Student: The target is an integrase from Scalindua, possibly just one domain of it: MYANIDDFVEDLNKLKKEYLPNSELETVYKRTDKVSIRITISSSIFIDVYANIENNRYDLSLIKDNQRVFGYDNLESWHYHPLNKQDDHIEIDEPSFNKIFNELTNLIHIL

The starting antibody Fv, numbered sequentially along each chain, is: VH: EVQLVESGGNLVQPGGSLRLSCEVSGFIFSEYYMSWVRQAPGQGLEWLSIISHLGSTYYAESVKDRFTISRPDSKNTLYLQMNSLRAEDTGTYFCARVYISEPYAMDVWGQGTTVTVSS VL: DIQMTQSPSSLSASVGDRVTITCQASQDYDNPVNWYQQKPGKAPKLLIYGDTNRFTGVSSKFSGSGSGTHFTLTISSLQPEDIATYYCQQLDESSSSFGGGTKVEIK

Modelled complex:
Amino acid sequence: MYANIDDFVEDLNKLKKEYLPNSELETVYKRTDKVSIRITISSSIFIDVYANIENNRYDLSLIKDNQRVFGYDNLESWHYHPLNKQDDHIEIDEPSFNKIFNELTNLIHIL
Amino acid sequence: EVQLVESGGNLVQPGGSLRLSCEVSGFIFSEYYMSWVRQAPGQGLEWLSIISHLGSTYYAESVKDRFTISRPDSKNTLYLQMNSLRAEDTGTYFCARVYISEPYAMDVWGQGTTVTVSS
Amino acid sequence: DIQMTQSPSSLSASVGDRVTITCQASQDYDNPVNWYQQKPGKAPKLLIYGDTNRFTGVSSKFSGSGSGTHFTLTISSLQPEDIATYYCQQLDESSSSFGGGTKVEIK
Repeated sequence: MYANIDDFVEDLNKLKKEYLPNSELETVYKRTDKVSIRITISSSIFIDVYANIENNRYDLSLIKDNQRVFGYDNLESWHYHPLNKQDDHIEIDEPSFNKIFNELTNLIHIL
Repeated sequence: EVQLVESGGNLVQPGGSLRLSCEVSGFIFSEYYMSWVRQAPGQGLEWLSIISHLGSTYYAESVKDRFTISRPDSKNTLYLQMNSLRAEDTGTYFCARVYISEPYAMDVWGQGTTVTVSS
Repeated sequence: DIQMTQSPSSLSASVGDRVTITCQASQDYDNPVNWYQQKPGKAPKLLIYGDTNRFTGVSSKFSGSGSGTHFTLTISSLQPEDIATYYCQQLDESSSSFGGGTKVEIK
């Protein structure tokens, strides 16, 4: 996916600005090859984003009231967690982050 | 509310086996990593094992050939199977929930169950 | 494996004192550090996660800092309810280790 964590952070900032301009982005921690970022939509709605370029791990989770209600991750393989079916892990081909952010934006409007 | 309740701690002889349970409630169990941590009397915390939301398992070197963590799909229960028990396995065993996303932290703990390994 | 060396192993301080506990990783593993409080006979309780972030409901007198291999927990004004053993932890998706603990007492 990415060879440089700063390139990932740059792309994430662009997506946040395009899709979620009124949200607040905070770096929770950052290392040489890892980053954890929280995008705050409201006091109870967050997007938690994790990337580790060393082992090619990514997790983008929509959190409401401390529960994941939707998300994409590539633990073992790429899959997503459908809204209202959190136990389901639907295997997919590698998604674009643009597609993921478009879906997150649409879901946030109906929460 | 979110609760973790351990059970199954007992007195057991060296070389014996024991299965600990941790019943969970108040959250969607299948979305969280879970972990076991123990504490010998008067000693510090020792991480033993973690299991991912997808069932991948990892162990501390001290227990990896003797202990098995599991989380059967339909039961809202975390297990720790302990075999070939030794005196140094004596202690209080906690289950802990690991937060759903990075950065990982053990944000909810049970109250523990006591295991004593003694002749 | 990462070893977390915590110091001091115990300390005694007066009410109102600023207390600092340190934790050093054996090498730069690039994992964030968490801090826990454990009172006698109780389960541990999360205080700080991801190096510096206070967990929900944790008093602002607790703060975490550090980078690389050197991390600290600070209690800005020690009170009797803060008598406990404090643990640092590194944790990722596949492994963890705790520091040896720091027992905090009041003179």

Tutor: Every structure and effect here is a computational prediction, judged at the binding interface rather than measured.

Student: The first step is H:p.His53Gln, in heavy-chain CDR-H2. The histidine rests against the target's Leu75 and His89. What happens?

Tutor: The mutation is predicted to be harmless, and the parent sequence stays as it is. Glutamine only grazes Leu75, so the histidine's packing seems to contribute little.

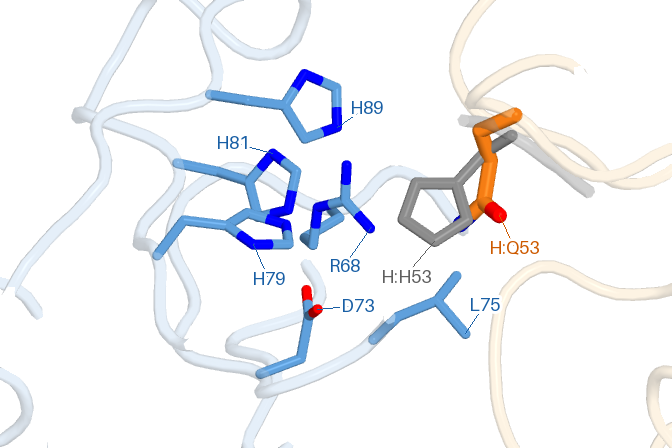
H:p.His53Gln is shown near target Leu75 and His89, with the old side chain gray, the new one orange and target residues blue. Each close-up shows one of several predicted models, with close polar atoms joined by dashes; the description keeps to bonds found in a majority of the models.

Student: In light-chain CDR-L2, L:Asp51 forms a salt bridge with target Arg31. What about L:p.Asp51Gln?

Tutor: Predicted binding is reduced. The complex cannot be modelled reliably, so new contacts are unknown, but a neutral amide presumably cannot replace the charge pairing.

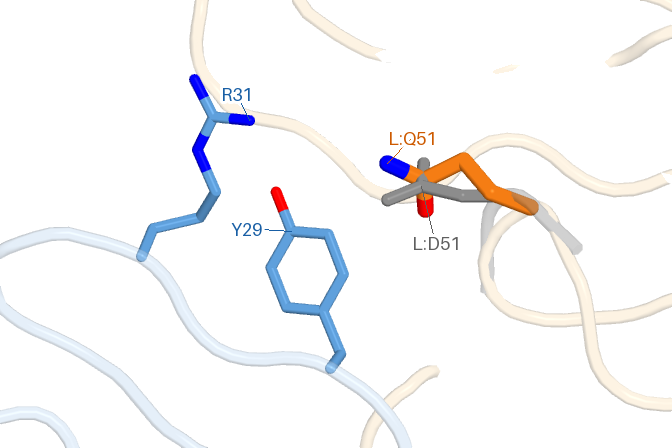
L:p.Asp51Gln is shown with target Tyr29 and Arg31.

Student: L:p.Pro32Leu changes a CDR-L1 proline that lies against target Tyr29. How does it fare?

Tutor: It is predicted to be harmful, and the binder's placement becomes uncertain. Proline restrains the backbone and fits well against aromatic rings; leucine may lose both advantages.

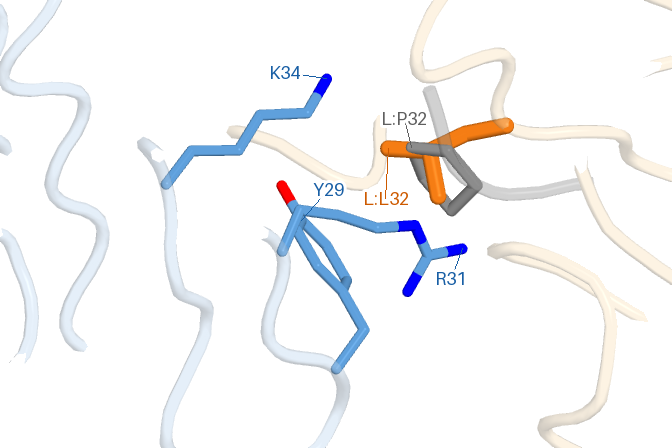
L:p.Pro32Leu is shown with target Tyr29, Arg31 and Lys34.

Student: H:Tyr33, in CDR-H1, only brushes target Arg57 and Leu75. What does H:p.Tyr33Phe do?

Tutor: It is predicted to stabilize the complex and enters the parent sequence. Phenylalanine settles against Leu75, probably because a ring without the hydroxyl suits that nonpolar neighbor. Elsewhere, H:Ile100 meets target Ile63 and L:Glu93 forms a salt bridge with Arg57, while H:Ser30 loses its hydrogen bond to target Asp87.

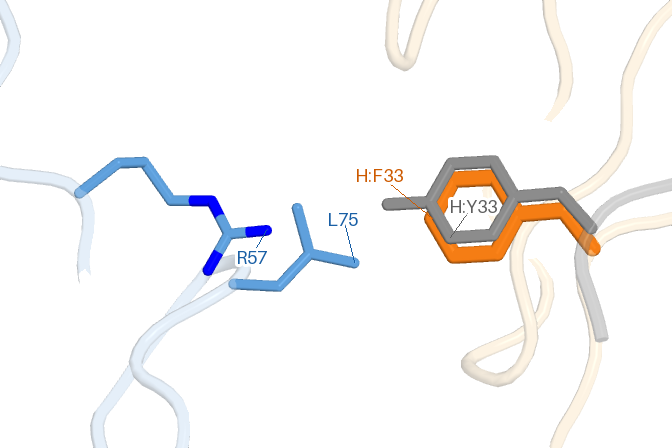
H:p.Tyr33Phe is shown with target Arg57 and Leu75.

Student: Back at the proline beside target Tyr29, what about L:p.Pro32Val?

Tutor: This is predicted to impair binding, with no trustworthy arrangement to inspect. Valine is closer to proline in size, which suggests that leucine's bulk is not the whole explanation.

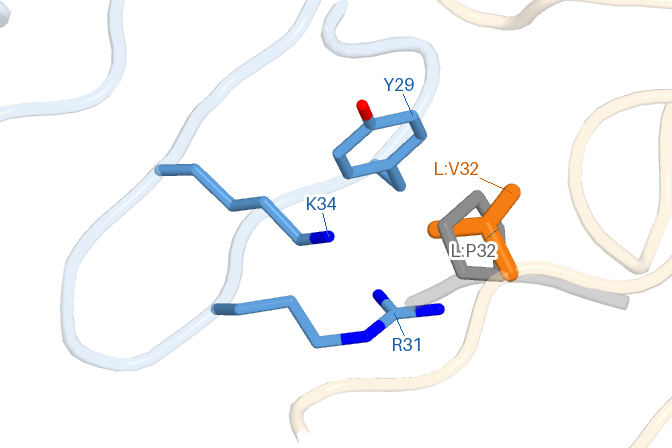
L:p.Pro32Val is shown with target Tyr29, Arg31 and Lys34.

Student: H:p.His53Lys puts a positive charge where histidine meets target Leu75 and His89. What follows?

Tutor: It is predicted to destabilize the complex. Lysine forms a salt bridge with target Asp73 but also approaches the positive Arg68. H:Ile100 loses its backbone hydrogen bond to Arg68 and its contact with Ile63, and H:Tyr32 lets go of the target's Asn66 backbone. Repulsion and these losses probably outweigh the new pairing.

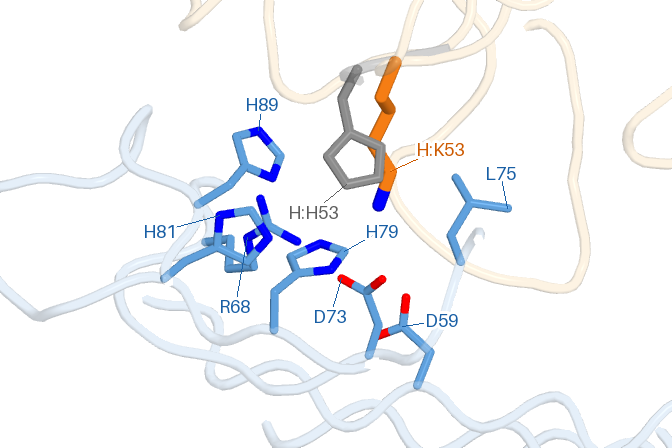
H:p.His53Lys is shown with target Arg68, Asp73, Leu75 and His89.

Student: And L:p.Asp51Trp, replacing the salt-bridge partner of target Arg31 with a large ring?

Tutor: That is predicted to be damaging. The modelled arrangement is too uncertain to read. Tryptophan can stack against arginine, but apparently that is no substitute for the acid here.

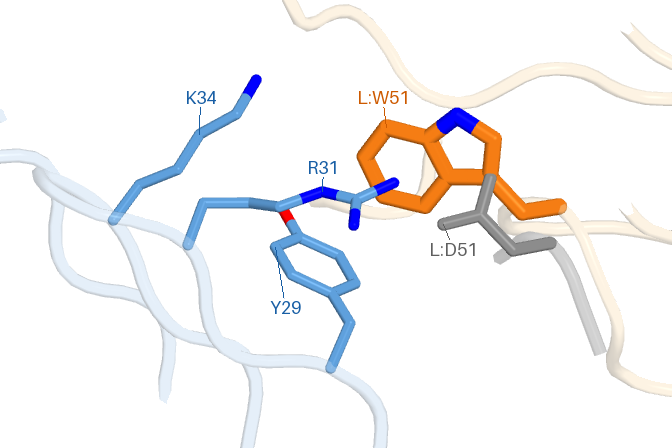
L:p.Asp51Trp is shown with target Tyr29, Arg31 and Lys34.

Student: In CDR-H3, H:Glu102 hydrogen-bonds to target Tyr29, touches Tyr50 and bonds to Ser36 through its own backbone. What about H:p.Glu102Pro?

Tutor: Predicted binding is reduced. Proline keeps the Ser36 and Tyr50 contacts and reaches Asp59, but the Tyr29 bond disappears. L:Tyr29 gains a backbone bond to target Lys34, while H:Ile100 loses its Ile63 contact and backbone bond to Arg68. The rigid ring may distort this loop.

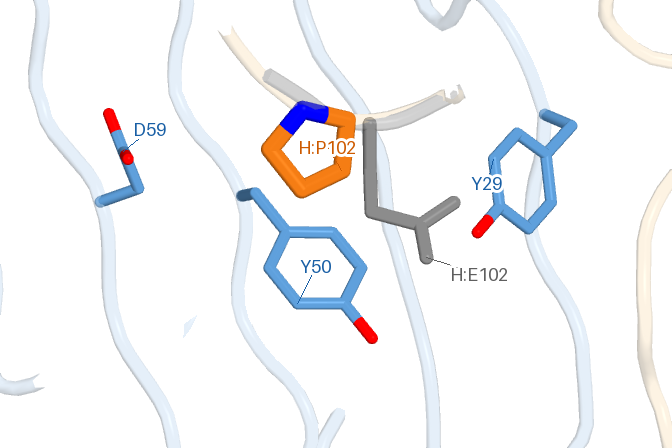
H:p.Glu102Pro is shown with target Tyr29, Tyr50 and Asp59.

Student: L:p.Tyr49Trp enlarges a framework residue that just skims target Val28. What is the effect?

Tutor: It is predicted to be harmful. No dependable placement emerges, so contacts cannot explain it, though the larger ring may not fit.

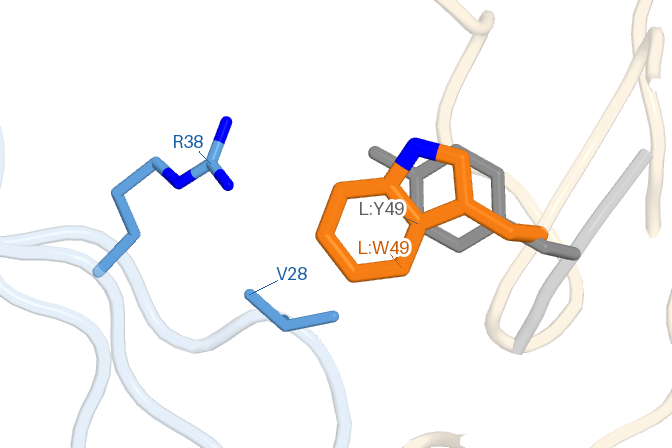
L:p.Tyr49Trp is shown with target Val28 and Arg38.

Student: H:Ser101, in CDR-H3, now makes only faint contact with target Asp48 and Asp59. How does H:p.Ser101Arg do?

Tutor: It is predicted to impair binding. Arginine leans on Asp48 without forming a salt bridge. The H:Ile100 backbone bond to target Arg68 is lost, as is the pairing of L:Glu93 with Arg57. Its bulk likely disturbs the neighbors despite the complementary charge.

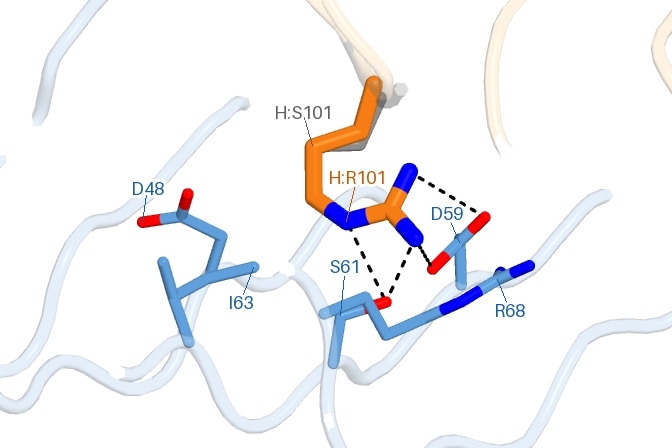
H:p.Ser101Arg is shown with target Asp48, Asp59 and Arg68.

Student: L:p.Asp51Ser puts a small polar residue in place of the acid paired with target Arg31. What then?

Tutor: This is predicted to destabilize the complex severely, and the binder's position is again unresolved. Serine is short and uncharged, so it probably offers Arg31 very little.

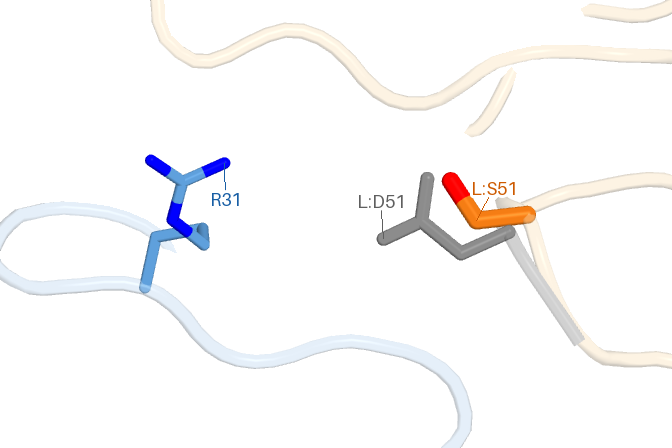
L:p.Asp51Ser is shown with target Arg31.

Student: What about H:p.His53Asn, again at the histidine against target Leu75 and His89?

Tutor: It is predicted to be tolerated, with no clear gain, so histidine stays. Asparagine makes only glancing contact with Arg68, Leu75 and His89. H:Glu31 gains a bond to the target's Asp87 backbone, while the H:Ile100 links to Ile63 and the Arg68 side of the site weaken and L:Glu93 loses its salt bridge. As with glutamine, a neutral amide seems acceptable here.

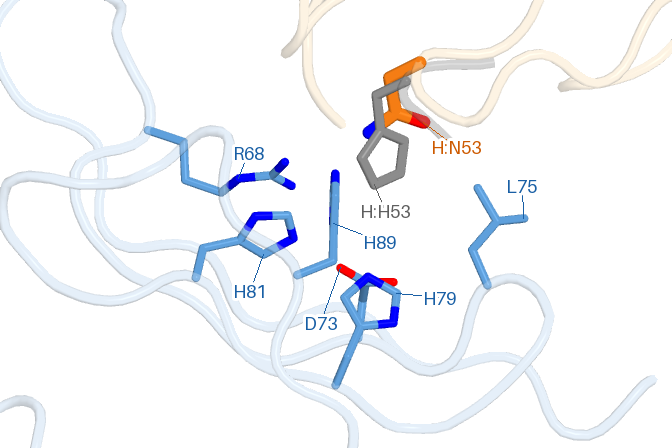
H:p.His53Asn is shown with target Arg68, Leu75 and His89.

Student: And H:p.His53Tyr, with a longer aromatic side chain at that same Leu75 and His89 contact?

Tutor: Predicted binding is improved, and the mutation joins H:Phe33 in the parent sequence. Tyrosine keeps both contacts, adds packing with target His81 and hydrogen-bonds to Asp73 and His79. H:Ser30 also regains its bond to Asp87. The likely advantage is a broad ring with a hydroxyl that reaches polar partners without bringing a positive charge near Arg68.

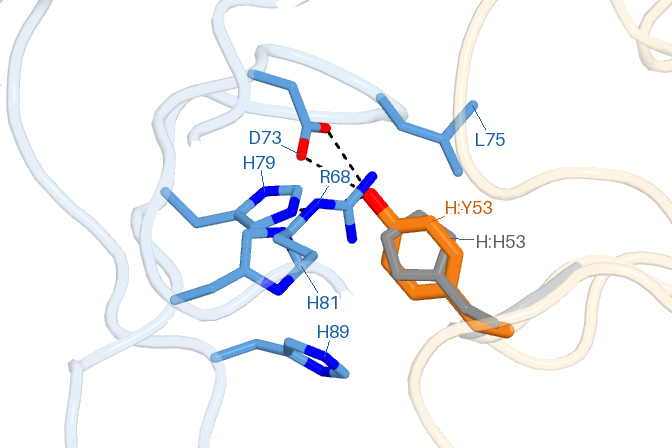
H:p.His53Tyr is shown with target Asp73, Leu75, His79, His81 and His89.

Student: Next door, H:Leu54 sits against target Leu75 and Glu76. What does H:p.Leu54Arg do?

Tutor: Predicted binding is essentially unchanged, so leucine is retained. Arginine keeps those contacts, hydrogen-bonds to His79 and the Leu75 backbone, and forms a salt bridge with Glu91. However, H:Tyr99 loses a bond to target Asp48. That loss and the cost of ordering a flexible, hydrated side chain may cancel the gains.

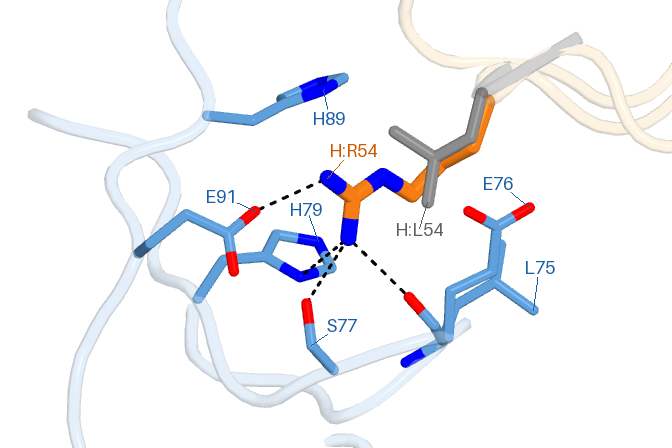
H:p.Leu54Arg is shown with target Leu75, Glu76, His79 and Glu91.

Student: L:p.Pro32Val comes up again, now in the parent sequence carrying H:Tyr53. The proline still contacts target Tyr29. What happens here?

Tutor: It is predicted to be highly damaging. Valine still touches Tyr29, and H:Tyr53 gains a bond to target His81, but L:Asn31 loses its hydrogen bond to target Lys34. Proline may therefore matter for shaping CDR-L1, which would also fit the leucine result.

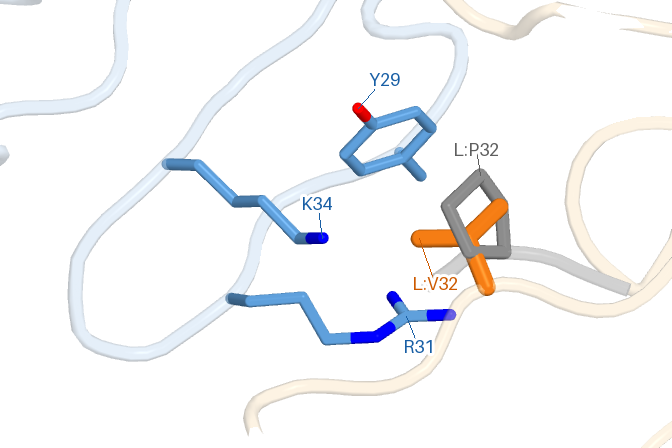
L:p.Pro32Val is shown with target Tyr29, Arg31 and Lys34.

Student: In CDR-L2, L:Asn53 hydrogen-bonds to the backbone of target Val28. How about L:p.Asn53Leu?

Tutor: The mutation is predicted to be harmful. Leucine rests on Val28 but cannot make that bond. L:Thr52 takes up a bond to the Val28 backbone, and H:Glu31 engages target Asp87. Yet H:Ser30, H:Tyr32 and H:Tyr99 lose their bonds to target Asp87, Asn66 and Arg38, respectively. Asparagine may help align the whole interface.

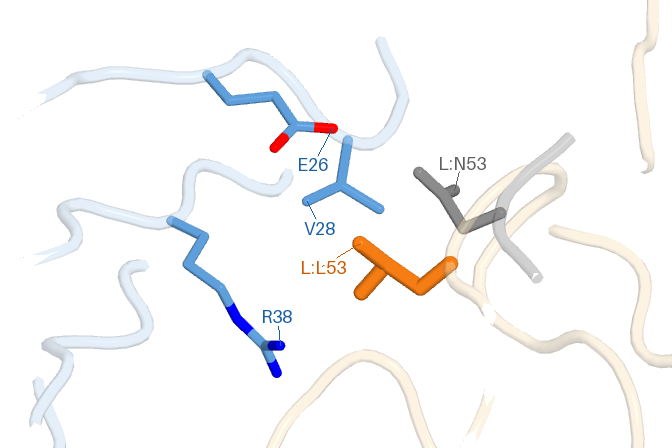
L:p.Asn53Leu is shown with target Glu26, Val28 and Arg38.

Student: L:p.Asp51Ala trims the partner of target Arg31 to a methyl group. What is predicted?

Tutor: Predicted binding is greatly reduced. Alanine makes no lasting contact with the target, and L:Asn31 loses its backbone bond to Arg31. L:Asp30 picks up a salt bridge with Arg31 and contact with Lys34, and H:Ser101 meets target Asp59, without rescuing the design. Together, the substitutions suggest that Arg31 needs an acid at this particular position.

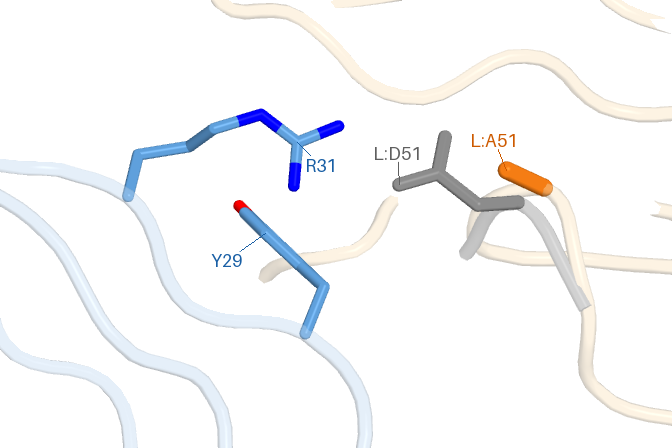
L:p.Asp51Ala is shown with target Tyr29 and Arg31.

Student: H:p.Glu102His replaces the glutamate that bonds to target Tyr29 and Ser36 and touches Tyr50. How does that go?

Tutor: It is predicted to be advantageous and is carried forward. Histidine keeps only the Tyr50 contact. H:Ser101 presses against target Asp48, and H:Glu31 and L:Asp30 bond to the target backbone at Asp87 and Asp33, respectively. The bonds from H:Ser30, H:Tyr32 and H:Tyr99 to Asp87, Asn66 and Arg38 disappear. These contacts do not clearly explain the gain. Perhaps histidine suits Tyr50 and removes a negative charge near target Asp48 and Asp59, without proline's backbone constraint.

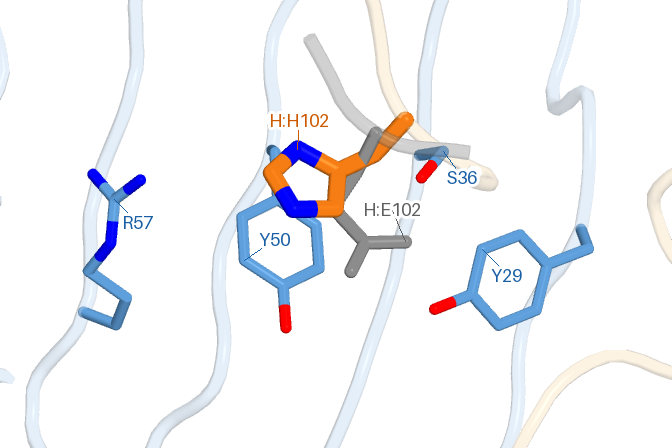
H:p.Glu102His is shown with target Tyr29, Ser36, Tyr50 and Arg57.

Student: Which design comes out best overall?

Tutor: The one carrying H:p.Tyr33Phe + H:p.His53Tyr + H:p.Glu102His. Its predicted binding is greatly improved over the start, and its interface is modelled with confidence.

Its sequence is: VH: EVQLVESGGNLVQPGGSLRLSCEVSGFIFSEYFMSWVRQAPGQGLEWLSIISYLGSTYYAESVKDRFTISRPDSKNTLYLQMNSLRAEDTGTYFCARVYISHPYAMDVWGQGTTVTVSS VL: DIQMTQSPSSLSASVGDRVTITCQASQDYDNPVNWYQQKPGKAPKLLIYGDTNRFTGVSSKFSGSGSGTHFTLTISSLQPEDIATYYCQQLDESSSSFGGGTKVEIK

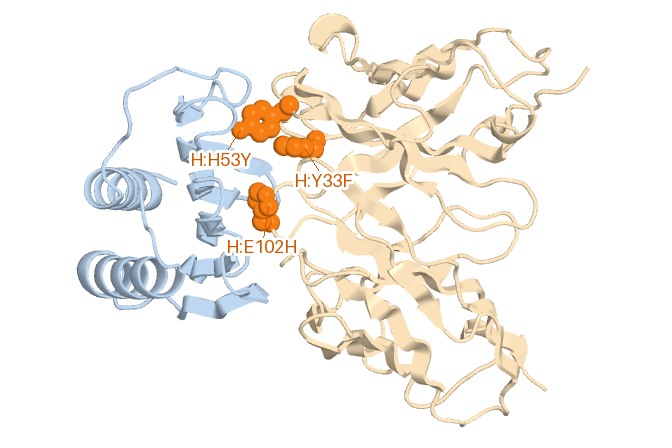
The whole final complex is shown with the target pale blue, the binder pale orange and the side chains that differ from the start as orange spheres.

Student: So what does this target want from a binder?

Tutor: Around target Leu75, the predictions favor aromatic residues: nonpolar H:Phe33, and H:Tyr53, whose hydroxyl can reach Asp73 and His79. H:54 accepts leucine or arginine. Against target Tyr50, they favor histidine at H:102, with a small serine at H:101 beside Asp48.

On the light chain, they favor keeping L:Asp51 paired with target Arg31, L:Pro32 against Tyr29, L:Asn53 bonded to the Val28 backbone and tyrosine at L:49. The final model also pairs H:Glu31 with target Arg68 and L:Glu93 with Arg57, though no step tests those acids.

They argue against removing the L:51 charge, replacing the L:32 proline or making L:53 hydrophobic, and against lysine at H:53, arginine at H:101, proline at H:102 and tryptophan at L:49. A new salt bridge or extra packing is not enough by itself: the predictions favor side chains that fit their own patch while preserving the key contacts around them.